Reading an antibody's grip on Tctex-type 1, one substitution at a time

The target is dynein light chain Tctex-type 1, here from Alveolata, a small protein best known as a subunit of the dynein motor complex. The binder is an antibody Fv: a heavy-chain variable domain (HC) paired with a light-chain one (LC). Every structure and every change in binding described below was computed, not measured at the bench, so whether any of these designs really binds is unknown.

Target sequence: MDDEGENEFVTEQVQEIAKHAINSTLTNVTYTREKVNQWCQQIIDSCLKELSKLDKPFKYCVTCIIMQKNGAPLHTAATAFWDTKTDGLCCMQVGNDTMDCIVTIYAMQI

Starting binder, the first parent sequence: VH: DVQLQESGPSLVKPSQTLSLTCSVTGDSRRSNAWSWIRKFPGNRLEYMGYVLFSGSTKYNPSLKSRISITRDTSKNQYYLDLNSVTTEDTATYYCANGSLKYWGQGTLVTVSA VL: DIVLTQSPATLSVTPGNSVSLSCRASQSVDKYLHWYQQKSHESPRLLIKYATELLSGIPSRFSGSGSGTDFTLSINSVETEDFGMYFCQQDYPGPDTFGGGTKLEIK

In silico complex, binder last:
Amino acid sequence: MDDEGENEFVTEQVQEIAKHAINSTLTNVTYTREKVNQWCQQIIDSCLKELSKLDKPFKYCVTCIIMQKNGAPLHTAATAFWDTKTDGLCCMQVGNDTMDCIVTIYAMQI
Amino acid sequence: DVQLQESGPSLVKPSQTLSLTCSVTGDSRRSNAWSWIRKFPGNRLEYMGYVLFSGSTKYNPSLKSRISITRDTSKNQYYLDLNSVTTEDTATYYCANGSLKYWGQGTLVTVSA
Amino acid sequence: DIVLTQSPATLSVTPGNSVSLSCRASQSVDKYLHWYQQKSHESPRLLIKYATELLSGIPSRFSGSGSGTDFTLSINSVETEDFGMYFCQQDYPGPDTFGGGTKLEIK
Repeated sequence: MDDEGENEFVTEQVQEIAKHAINSTLTNVTYTREKVNQWCQQIIDSCLKELSKLDKPFKYCVTCIIMQKNGAPLHTAATAFWDTKTDGLCCMQVGNDTMDCIVTIYAMQI
Repeated sequence: DVQLQESGPSLVKPSQTLSLTCSVTGDSRRSNAWSWIRKFPGNRLEYMGYVLFSGSTKYNPSLKSRISITRDTSKNQYYLDLNSVTTEDTATYYCANGSLKYWGQGTLVTVSA
Repeated sequence: DIVLTQSPATLSVTPGNSVSLSCRASQSVDKYLHWYQQKSHESPRLLIKYATELLSGIPSRFSGSGSGTDFTLSINSVETEDFGMYFCQQDYPGPDTFGGGTKLEIK
């Protein structure tokens, strides 16, 4: 909730931003090797634009992984050594029929 | 707080390029995107596009072939170029931050022969 | 593009009375609908973000409601300083758009 401690990291809000960025880029597309780099950049840019609309004093790092669904397992983890009271981390995974996408957003309060 | 100020010519001839500058002062750490919006005679508002701090842009499709938004982060300035203008481009032009919370005062640009 | 239709185009009201302004989206914009006031010779002023969230410094007589496609800005006990143009704007992913505006004027 934006009006409660306007400068706080709100995990649900950031998760929704990441989920929407993934869906707006990857809905109704099939894995295409030549396009995945472009899709990663589009998702990252969408995340950064939406994060900027929050008007919160964070620096953000955003990573995006797209993996073709072919039966291989993927395991990932993320952490940071920052201020646990002010900073936040969101990892969001969304898939379609042919791909999984994992977006990780780090927010460091400045 | 963030302060924005538009600058540029108030009169542009048809077929020329309209070029405007947005100068940003104050605490811009909260915003990483900068927008251009225009208001036509008759009070219709049109969102024109934005530029991210990284330089990535996204434009209103109705303007795609004519619009360019760029930035100079060292000067904290953001630029609008609109090519091949007609009298229908006469409007008050505003710059704003990404959330459209902070707006410049606006600059009227008239396109006339 | 998502079309925002504001009604009425003009709303005449006597100060002290309450009014409601409508904004209807051509498709769902979820909660991504925002309200602005613009007085003559001024820049737009953000009043309400995300349909219902009143910005700091905006008088409590302003309130917003709705989600999806139908949104309402309410002004309880209109004051003389409230007359002017009111716009809705959506920033659901895709191109941002504005409504055509409602002029609030003295009756």

Residues are numbered sequentially along each chain. The site is mostly helical surface, with target residues such as Glu16, His20, Asp45, Leu48, Lys49, Glu50, Ser52 and Lys53, plus loop residues Asn7, Asp55, Lys56, Pro57 and Ile110. It is rich in charge, with acids and lysines side by side.

In the starting model, the heavy chain covers the lysine side. HC Tyr50, HC Leu52 and HC Ala33 pack on target Lys49, while HC Arg30, HC Asn97 and HC Ser99 all hydrogen-bond to Asp55. The light chain adds a salt bridge from LC Asp91 to target Lys53, and LC Tyr92 and LC Pro93 rest on His20.

Would the HC serine 99 to asparagine variant be preferred over the parent sequence for engaging the target? No; the parent is predicted to bind better. HC Ser99 sits in CDR-H3, packed on target Lys53 and hydrogen-bonded to Asp55. Asparagine keeps the lysine contact and adds a hydrogen bond to that residue's backbone, but gives up the one to Asp55, and neighboring HC Asn97 loses its own bond there too. New hydrogen bonds from HC Asn32 and HC Tyr47 don't make up the difference. A likely reason is that the larger side chain disturbs a compact arrangement around Asp55. The parent stays as it was.

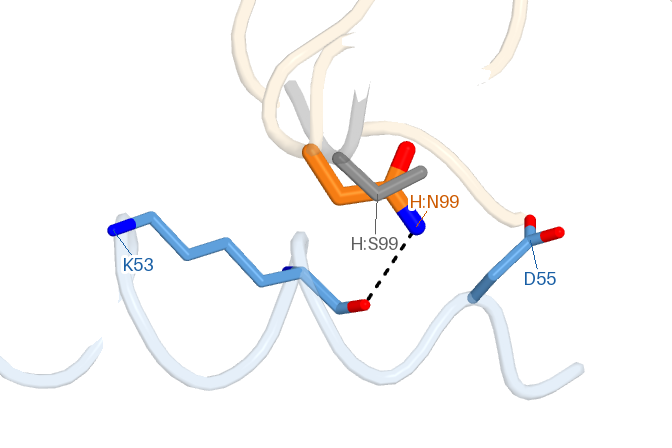
HC serine 99 to asparagine, old side chain in gray and new one in orange, beside target residues Lys53 and Asp55 in blue. Here and below, any dashes link polar atoms that lie close in one sampled model; the discussion ignores those that don't recur across predictions.

Thinking about three substitutions together, HC arginine 30 to leucine, HC serine 99 to arginine and LC tyrosine 50 to leucine. Worth it? Probably not; binding is predicted to fall, and by a large margin. In the parent, HC Arg30 in CDR-H1 hydrogen-bonds to target Asn7 and to the backbone of Asp55, and packs on Asp55 and Pro57. HC Ser99 touches Lys53 and Asp55, while LC Tyr50 only grazes Lys53 and Leu54. The variant has no reliable modelled pose, so its new contacts can't be read. Leucine can't replace arginine's charge or hydrogen bonds, which may contribute, but the three changes can't be told apart. The parent is kept.

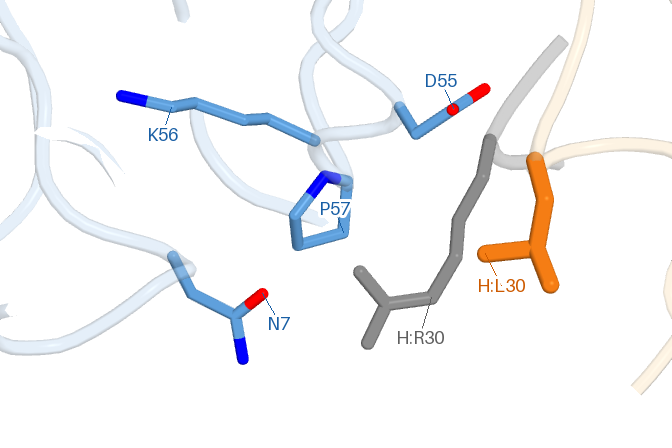
HC arginine 30 to leucine, laid onto the earlier design's pose, near target residues Asn7, Asp55, Lys56 and Pro57.

Would LC proline 93 to isoleucine tighten or loosen the grip on the target? Neither, likely: predicted binding is about the same. LC Pro93, in CDR-L3, packs on target His20, and isoleucine makes no steady contact at all. Nearby, though, LC Tyr32 picks up a hydrogen bond to Glu50, and the backbone of LC Tyr92 gains one to His20. Those additions may offset the lost packing. The parent sequence remains in place.

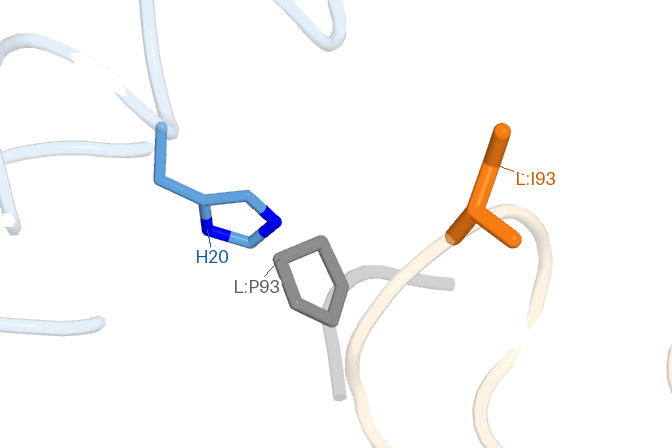
LC proline 93 to isoleucine, shown with target residue His20.

Is HC asparagine 32 to histidine an upgrade over the parent sequence for binding? No, it's predicted to be a sideways move. HC Asn32, in CDR-H1, packs on target Ser52. Histidine still does, and also reaches Tyr60 and hydrogen-bonds to the backbone of Phe58. On paper that is a richer set of contacts, yet no gain is predicted, and the contacts don't explain why. The parent carries on unchanged.

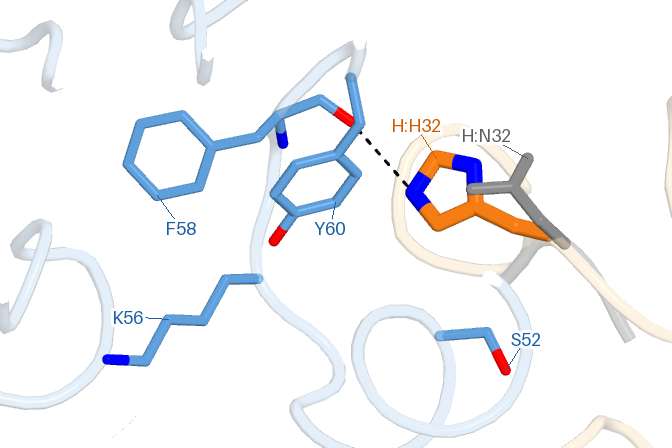
HC asparagine 32 to histidine, with target residues Ser52, Lys56, Phe58 and Tyr60.

What does LC tyrosine 92 to arginine do to the binding strength of this binder? Predicted binding strength increases. LC Tyr92, in CDR-L3, packs on target His20 next to two acids it leaves unused. Arginine keeps the histidine contact and forms salt bridges with both Glu16 and Glu50. HC Arg30 loses its contacts with Asp55 in this model, but the trade still comes out ahead. The likely reason is simple: a positive side chain suits an acidic patch. This variant becomes the new parent sequence.

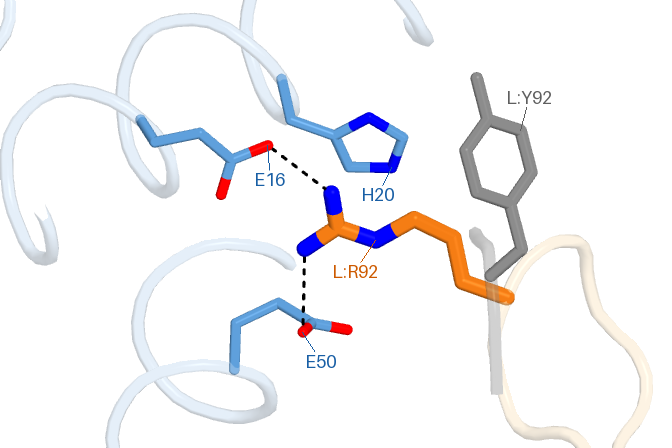
LC tyrosine 92 to arginine, with target residues Glu16, His20 and Glu50.

What is the expected binding outcome of HC serine 99 to tyrosine relative to that new parent? Likely impaired. Tyrosine keeps the hydrogen bond to target Asp55 and spreads over Ser52, Lys53 and Asp55, and HC Arg30 gains a salt bridge with Asp55. Against that, HC Asn97 loses its hydrogen bond to Asp55, and LC Asp91 loses its backbone hydrogen bond to Lys53. More contact at position 99 itself doesn't help here, probably because the bulky ring displaces its neighbors. The parent with LC Arg92 stays.

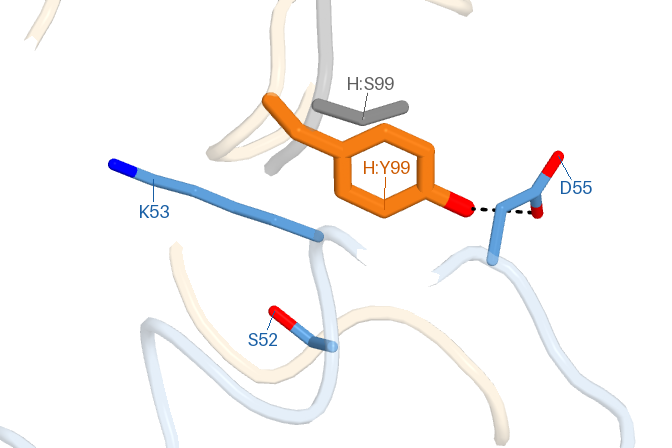
HC serine 99 to tyrosine, with target residues Ser52, Lys53 and Asp55.

Would the HC tyrosine 50 to glutamine variant be preferred over the parent sequence? No; the parent is predicted to bind far better. HC Tyr50, in CDR-H2, lays its aromatic ring on target Lys49. Glutamine still touches that lysine, but HC Ala33 next to it no longer does. The inference is that a broad aromatic surface suits the long lysine side chain better than a slimmer polar one. The tyrosine is retained.

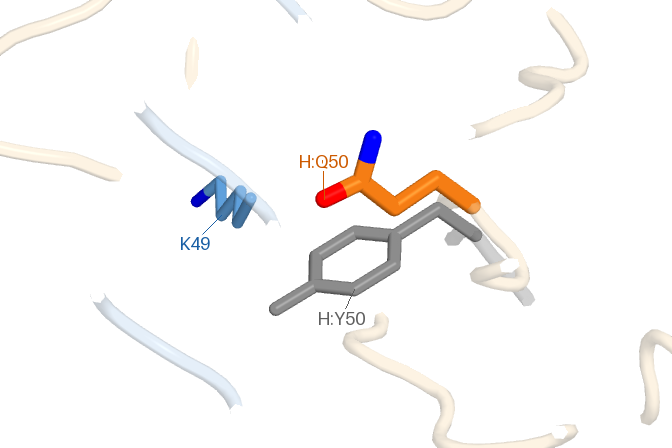
HC tyrosine 50 to glutamine, with target residue Lys49.

Thinking about HC serine 99 to tryptophan. Worth it? Probably not; weaker binding is predicted. Tryptophan packs on target Ser52, Lys53 and Asp55 but loses serine's hydrogen bond to Asp55, and the whole modelled pose shifts. HC Asn97 loses its bond to Asp55, HC Ser56 its bond to Asp45, and HC Ala33 its packing on Lys49. HC Arg30 does gain a salt bridge and more with Asp55, but not enough to compensate. Size again looks like the trouble. The parent is unchanged.

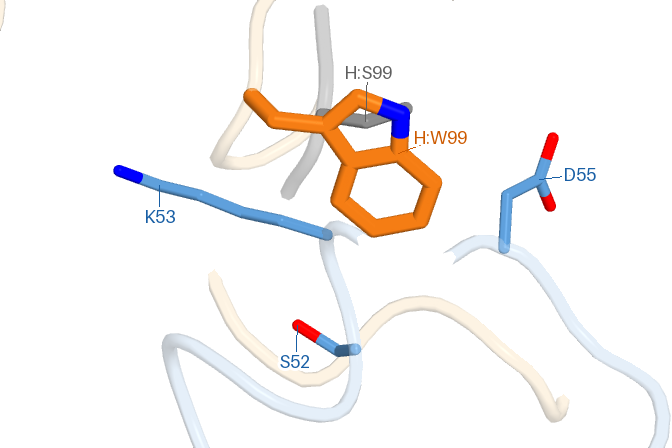
HC serine 99 to tryptophan, with target residues Ser52, Lys53 and Asp55.

Would LC lysine 49 to arginine tighten or loosen the grip? Neither, likely; the prediction is level with the parent. LC Lys49 is a framework residue that only brushes target Leu54. Arginine is modelled in a salt bridge with Asp55, and HC Arg30 regains a hydrogen bond to that residue's backbone. Since lysine already carries the same positive charge, the substitution may change little in practice. The parent keeps its lysine.

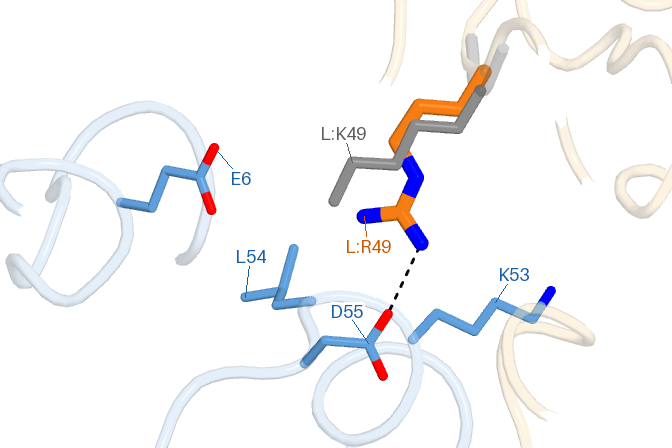
LC lysine 49 to arginine, with target residues Glu6, Lys53, Leu54 and Asp55.

Is HC leucine 52 to phenylalanine an upgrade for binding? No, it's predicted to be a steep downgrade. HC Leu52, in CDR-H2, packs on target Asp45 and Lys49. Phenylalanine holds both and adds Leu48, and HC Asn32 gains hydrogen bonds as well. Elsewhere the interface frays: HC Arg29 comes away from Ile110, HC Asn97 loses its bond to Asp55, and LC Asp91 loses its backbone bond to Lys53. The larger ring probably doesn't fit without pushing the rest aside. Leucine stays in the parent.

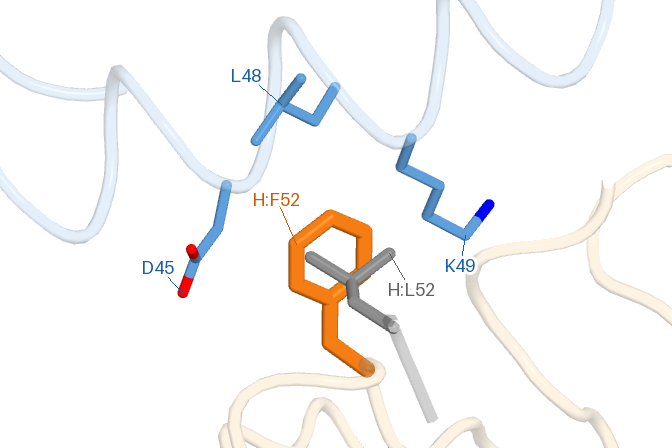
HC leucine 52 to phenylalanine, with target residues Asp45, Leu48 and Lys49.

What does HC serine 99 to aspartate do to binding strength? It is predicted to drop sharply. Aspartate still packs on target Lys53, but it replaces a hydrogen bond to Asp55 with a negative charge held close to another negative charge. HC Lys101 forms a salt bridge with Asp55, yet HC Asn97 and LC Asp91 each lose a hydrogen bond. Repulsion between the two acids is the likely reason. The parent keeps serine.

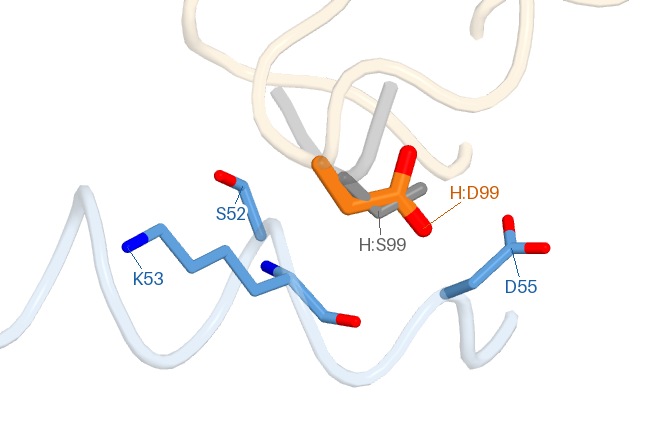
HC serine 99 to aspartate, with target residues Ser52, Lys53 and Asp55.

What is the expected outcome of LC arginine 92 to threonine relative to the parent sequence? Likely impaired. Arginine's salt bridges with target Glu16 and Glu50 go, as does its packing on His20; threonine makes no steady contact. LC Tyr32 also loses a hydrogen bond to Glu16. HC Arg30 recovers its contacts with Asp55, but the prediction still falls. Threonine is short and uncharged, so it probably can't serve this acidic patch. Arginine stays.

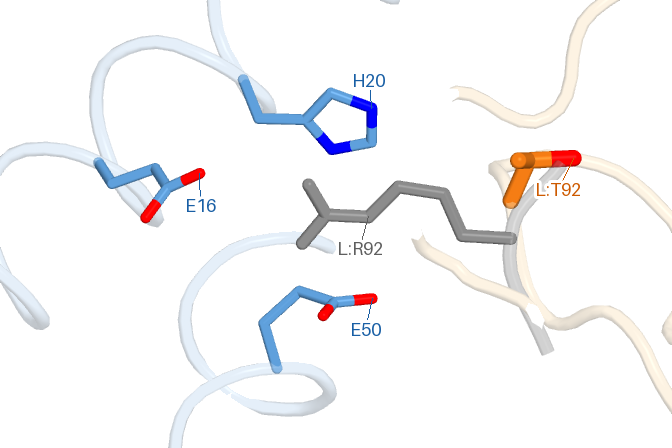
LC arginine 92 to threonine, with target residues Glu16, His20 and Glu50.

Would the HC glycine 98 to alanine variant be preferred over the parent sequence? Yes, it is predicted to bind better. HC Gly98, in CDR-H3, lies close to target Lys49, Ser52 and Lys53 but scarcely makes contact. Alanine packs on all three. New hydrogen bonds also appear around it, from HC Ser31 and the backbone of HC Asn32 to Ser52, and from HC Tyr47 to Lys49. A single small methyl group seems to fill the space without crowding it. This variant is the new parent.

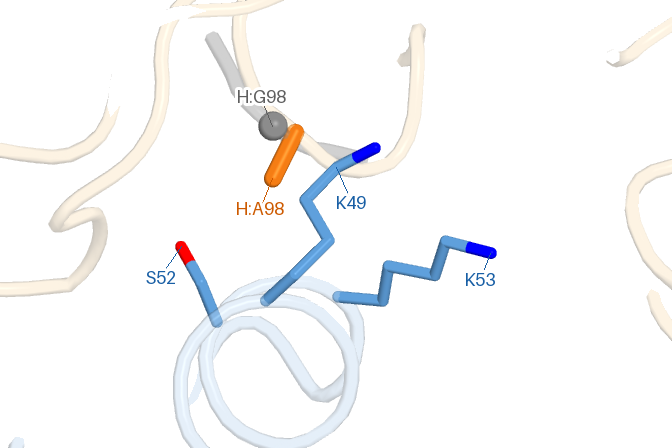
HC glycine 98 to alanine, with target residues Lys49, Ser52 and Lys53.

Thinking about HC arginine 29 to phenylalanine, HC alanine 98 to aspartate and HC serine 99 to aspartate in one variant. Worth it? Probably not; a large loss of binding is predicted. Phenylalanine 29 has no steady contact where arginine packed on target Ile110. Aspartate 98 hydrogen-bonds to Ser52 but drops both lysines, and aspartate 99 again sits near Asp55. The pose shifts, and the hydrogen bonds that came with alanine 98 disappear. The fall fits the earlier result for aspartate 99 alone, though the shares of the other two are unknown. The parent is retained.

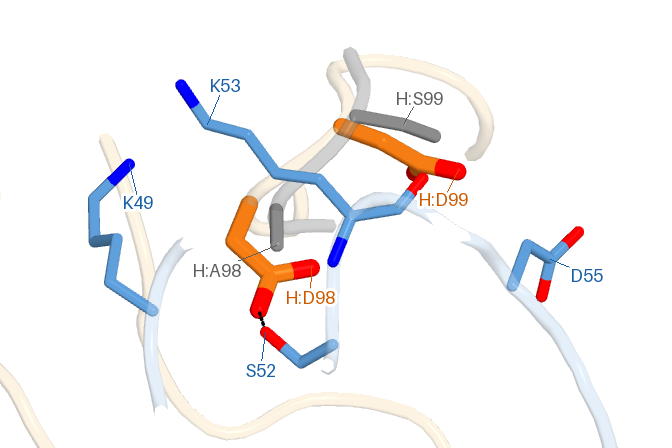
HC alanine 98 to aspartate and HC serine 99 to aspartate, with target residues Lys49, Ser52, Lys53 and Asp55.

Would HC serine 31 to threonine tighten or loosen the grip? Neither, likely; predicted binding barely differs. In CDR-H1, serine hydrogen-bonds to target Ser52, and threonine does the same. HC Arg29 and HC Ala33 each gain a hydrogen bond in the model, without a predicted benefit. The two side chains share the same hydroxyl group, which may be why they look interchangeable. The parent keeps serine 31.

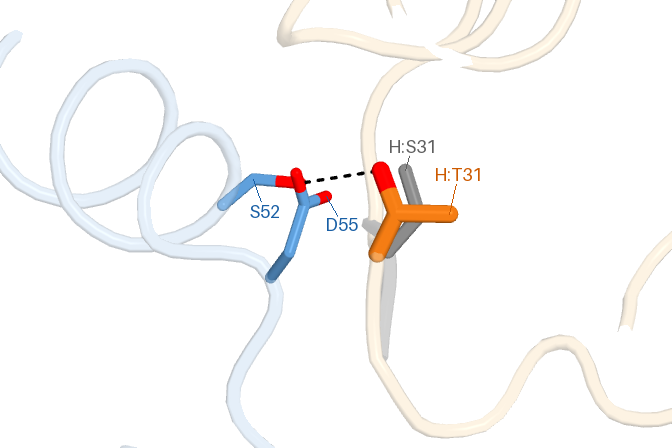
HC serine 31 to threonine, with target residues Ser52 and Asp55.

Is the combination of HC asparagine 32 to glycine, HC phenylalanine 53 to asparagine and LC tyrosine 32 to tryptophan an upgrade? Yes, it's a predicted upgrade. Glycine 32 loses the asparagine side chain's hydrogen bond to target Ser52 but keeps the one from its backbone. HC position 53 has no steady contact before or after. LC Trp32 packs on Glu16, where tyrosine hydrogen-bonded to it. HC Ala98 loses its touch on Lys49. The contacts don't show where the gain comes from, and the three substitutions can't be separated. Together they form the new parent sequence.

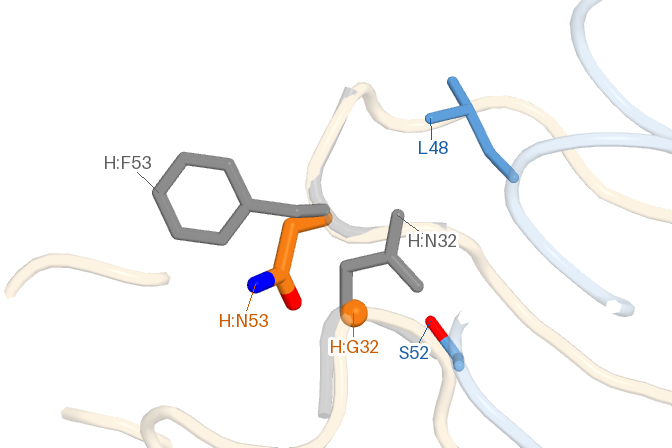
HC asparagine 32 to glycine and HC phenylalanine 53 to asparagine, with target residues Leu48 and Ser52.

What do HC glycine 32 to leucine, HC serine 99 to threonine and LC arginine 92 to methionine do, together, to binding strength? It is predicted to fall far below the parent's. The parent's backbone bond from HC Gly32 to target Ser52, the contacts of HC Ser99 with Lys53 and Asp55, and the salt bridges of LC Arg92 with Glu16 and Glu50 are all at stake, and the variant has no dependable modelled pose. Methionine carries no charge, so losing those salt bridges may well matter, as it seemed to with threonine, but no single change can be blamed. The parent stands.

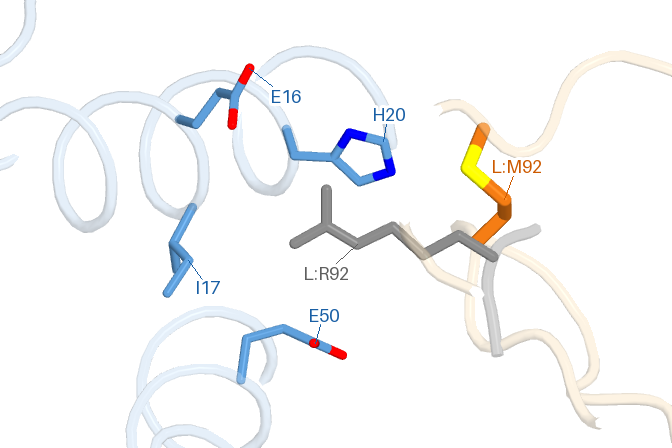
LC arginine 92 to methionine, with target residues Glu16, Ile17, His20 and Glu50.

That leaves the parent sequence with HC Gly32, HC Asn53, HC Ala98, LC Trp32 and LC Arg92 as the best design overall, predicted to bind far better than the starting one.

Final binder sequence: VH: DVQLQESGPSLVKPSQTLSLTCSVTGDSRRSGAWSWIRKFPGNRLEYMGYVLNSGSTKYNPSLKSRISITRDTSKNQYYLDLNSVTTEDTATYYCANASLKYWGQGTLVTVSA VL: DIVLTQSPATLSVTPGNSVSLSCRASQSVDKWLHWYQQKSHESPRLLIKYATELLSGIPSRFSGSGSGTDFTLSINSVETEDFGMYFCQQDRPGPDTFGGGTKLEIK

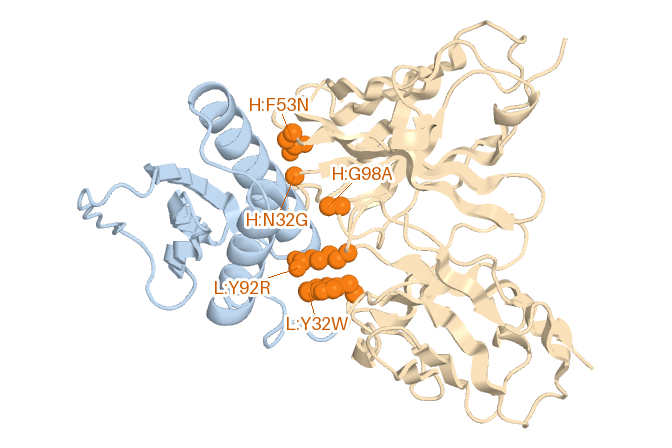
The whole final complex, with the target in pale blue, the binder in pale orange, and the side chains that differ from the start as orange spheres.

So what does this target want from a binder? The predictions favor a long, positively charged side chain at LC 92, where arginine meets Glu16 and Glu50; uncharged threonine gives that up. Around target Lys49, they favor tyrosine at HC 50 and leucine at HC 52, and neither glutamine at the first nor phenylalanine at the second holds up.

CDR-H3 needs restraint. HC 99 is best left as serine, small, neutral and able to hydrogen-bond to Asp55: asparagine, tyrosine and tryptophan are all predicted to weaken binding, and aspartate is worse still beside the target's own acid. Arginine and threonine were seen there only within failing combinations. At HC 98, alanine's small bulk improves on glycine, while aspartate appears only in a combination that fell.

Other positions are more forgiving. HC 31 accepts threonine, LC 93 isoleucine and LC 49 arginine with little predicted change. HC 32 tolerates histidine, and glycine is part of a favorable trio, as is tryptophan at LC 32, though neither has been isolated. HC Arg30 is probably worth keeping for its contacts with Asn7 and Asp55, but its only replacement came alongside two others.

The broader caution is that extra contact at one residue isn't a gain in itself. Several of the weaker variants touch more of the target at the changed position while losing the hydrogen bond between HC Asn97 and Asp55. The predictions favor matching charge to the acidic patch, keeping CDR-H3 compact, and leaving the neighbors' contacts undisturbed.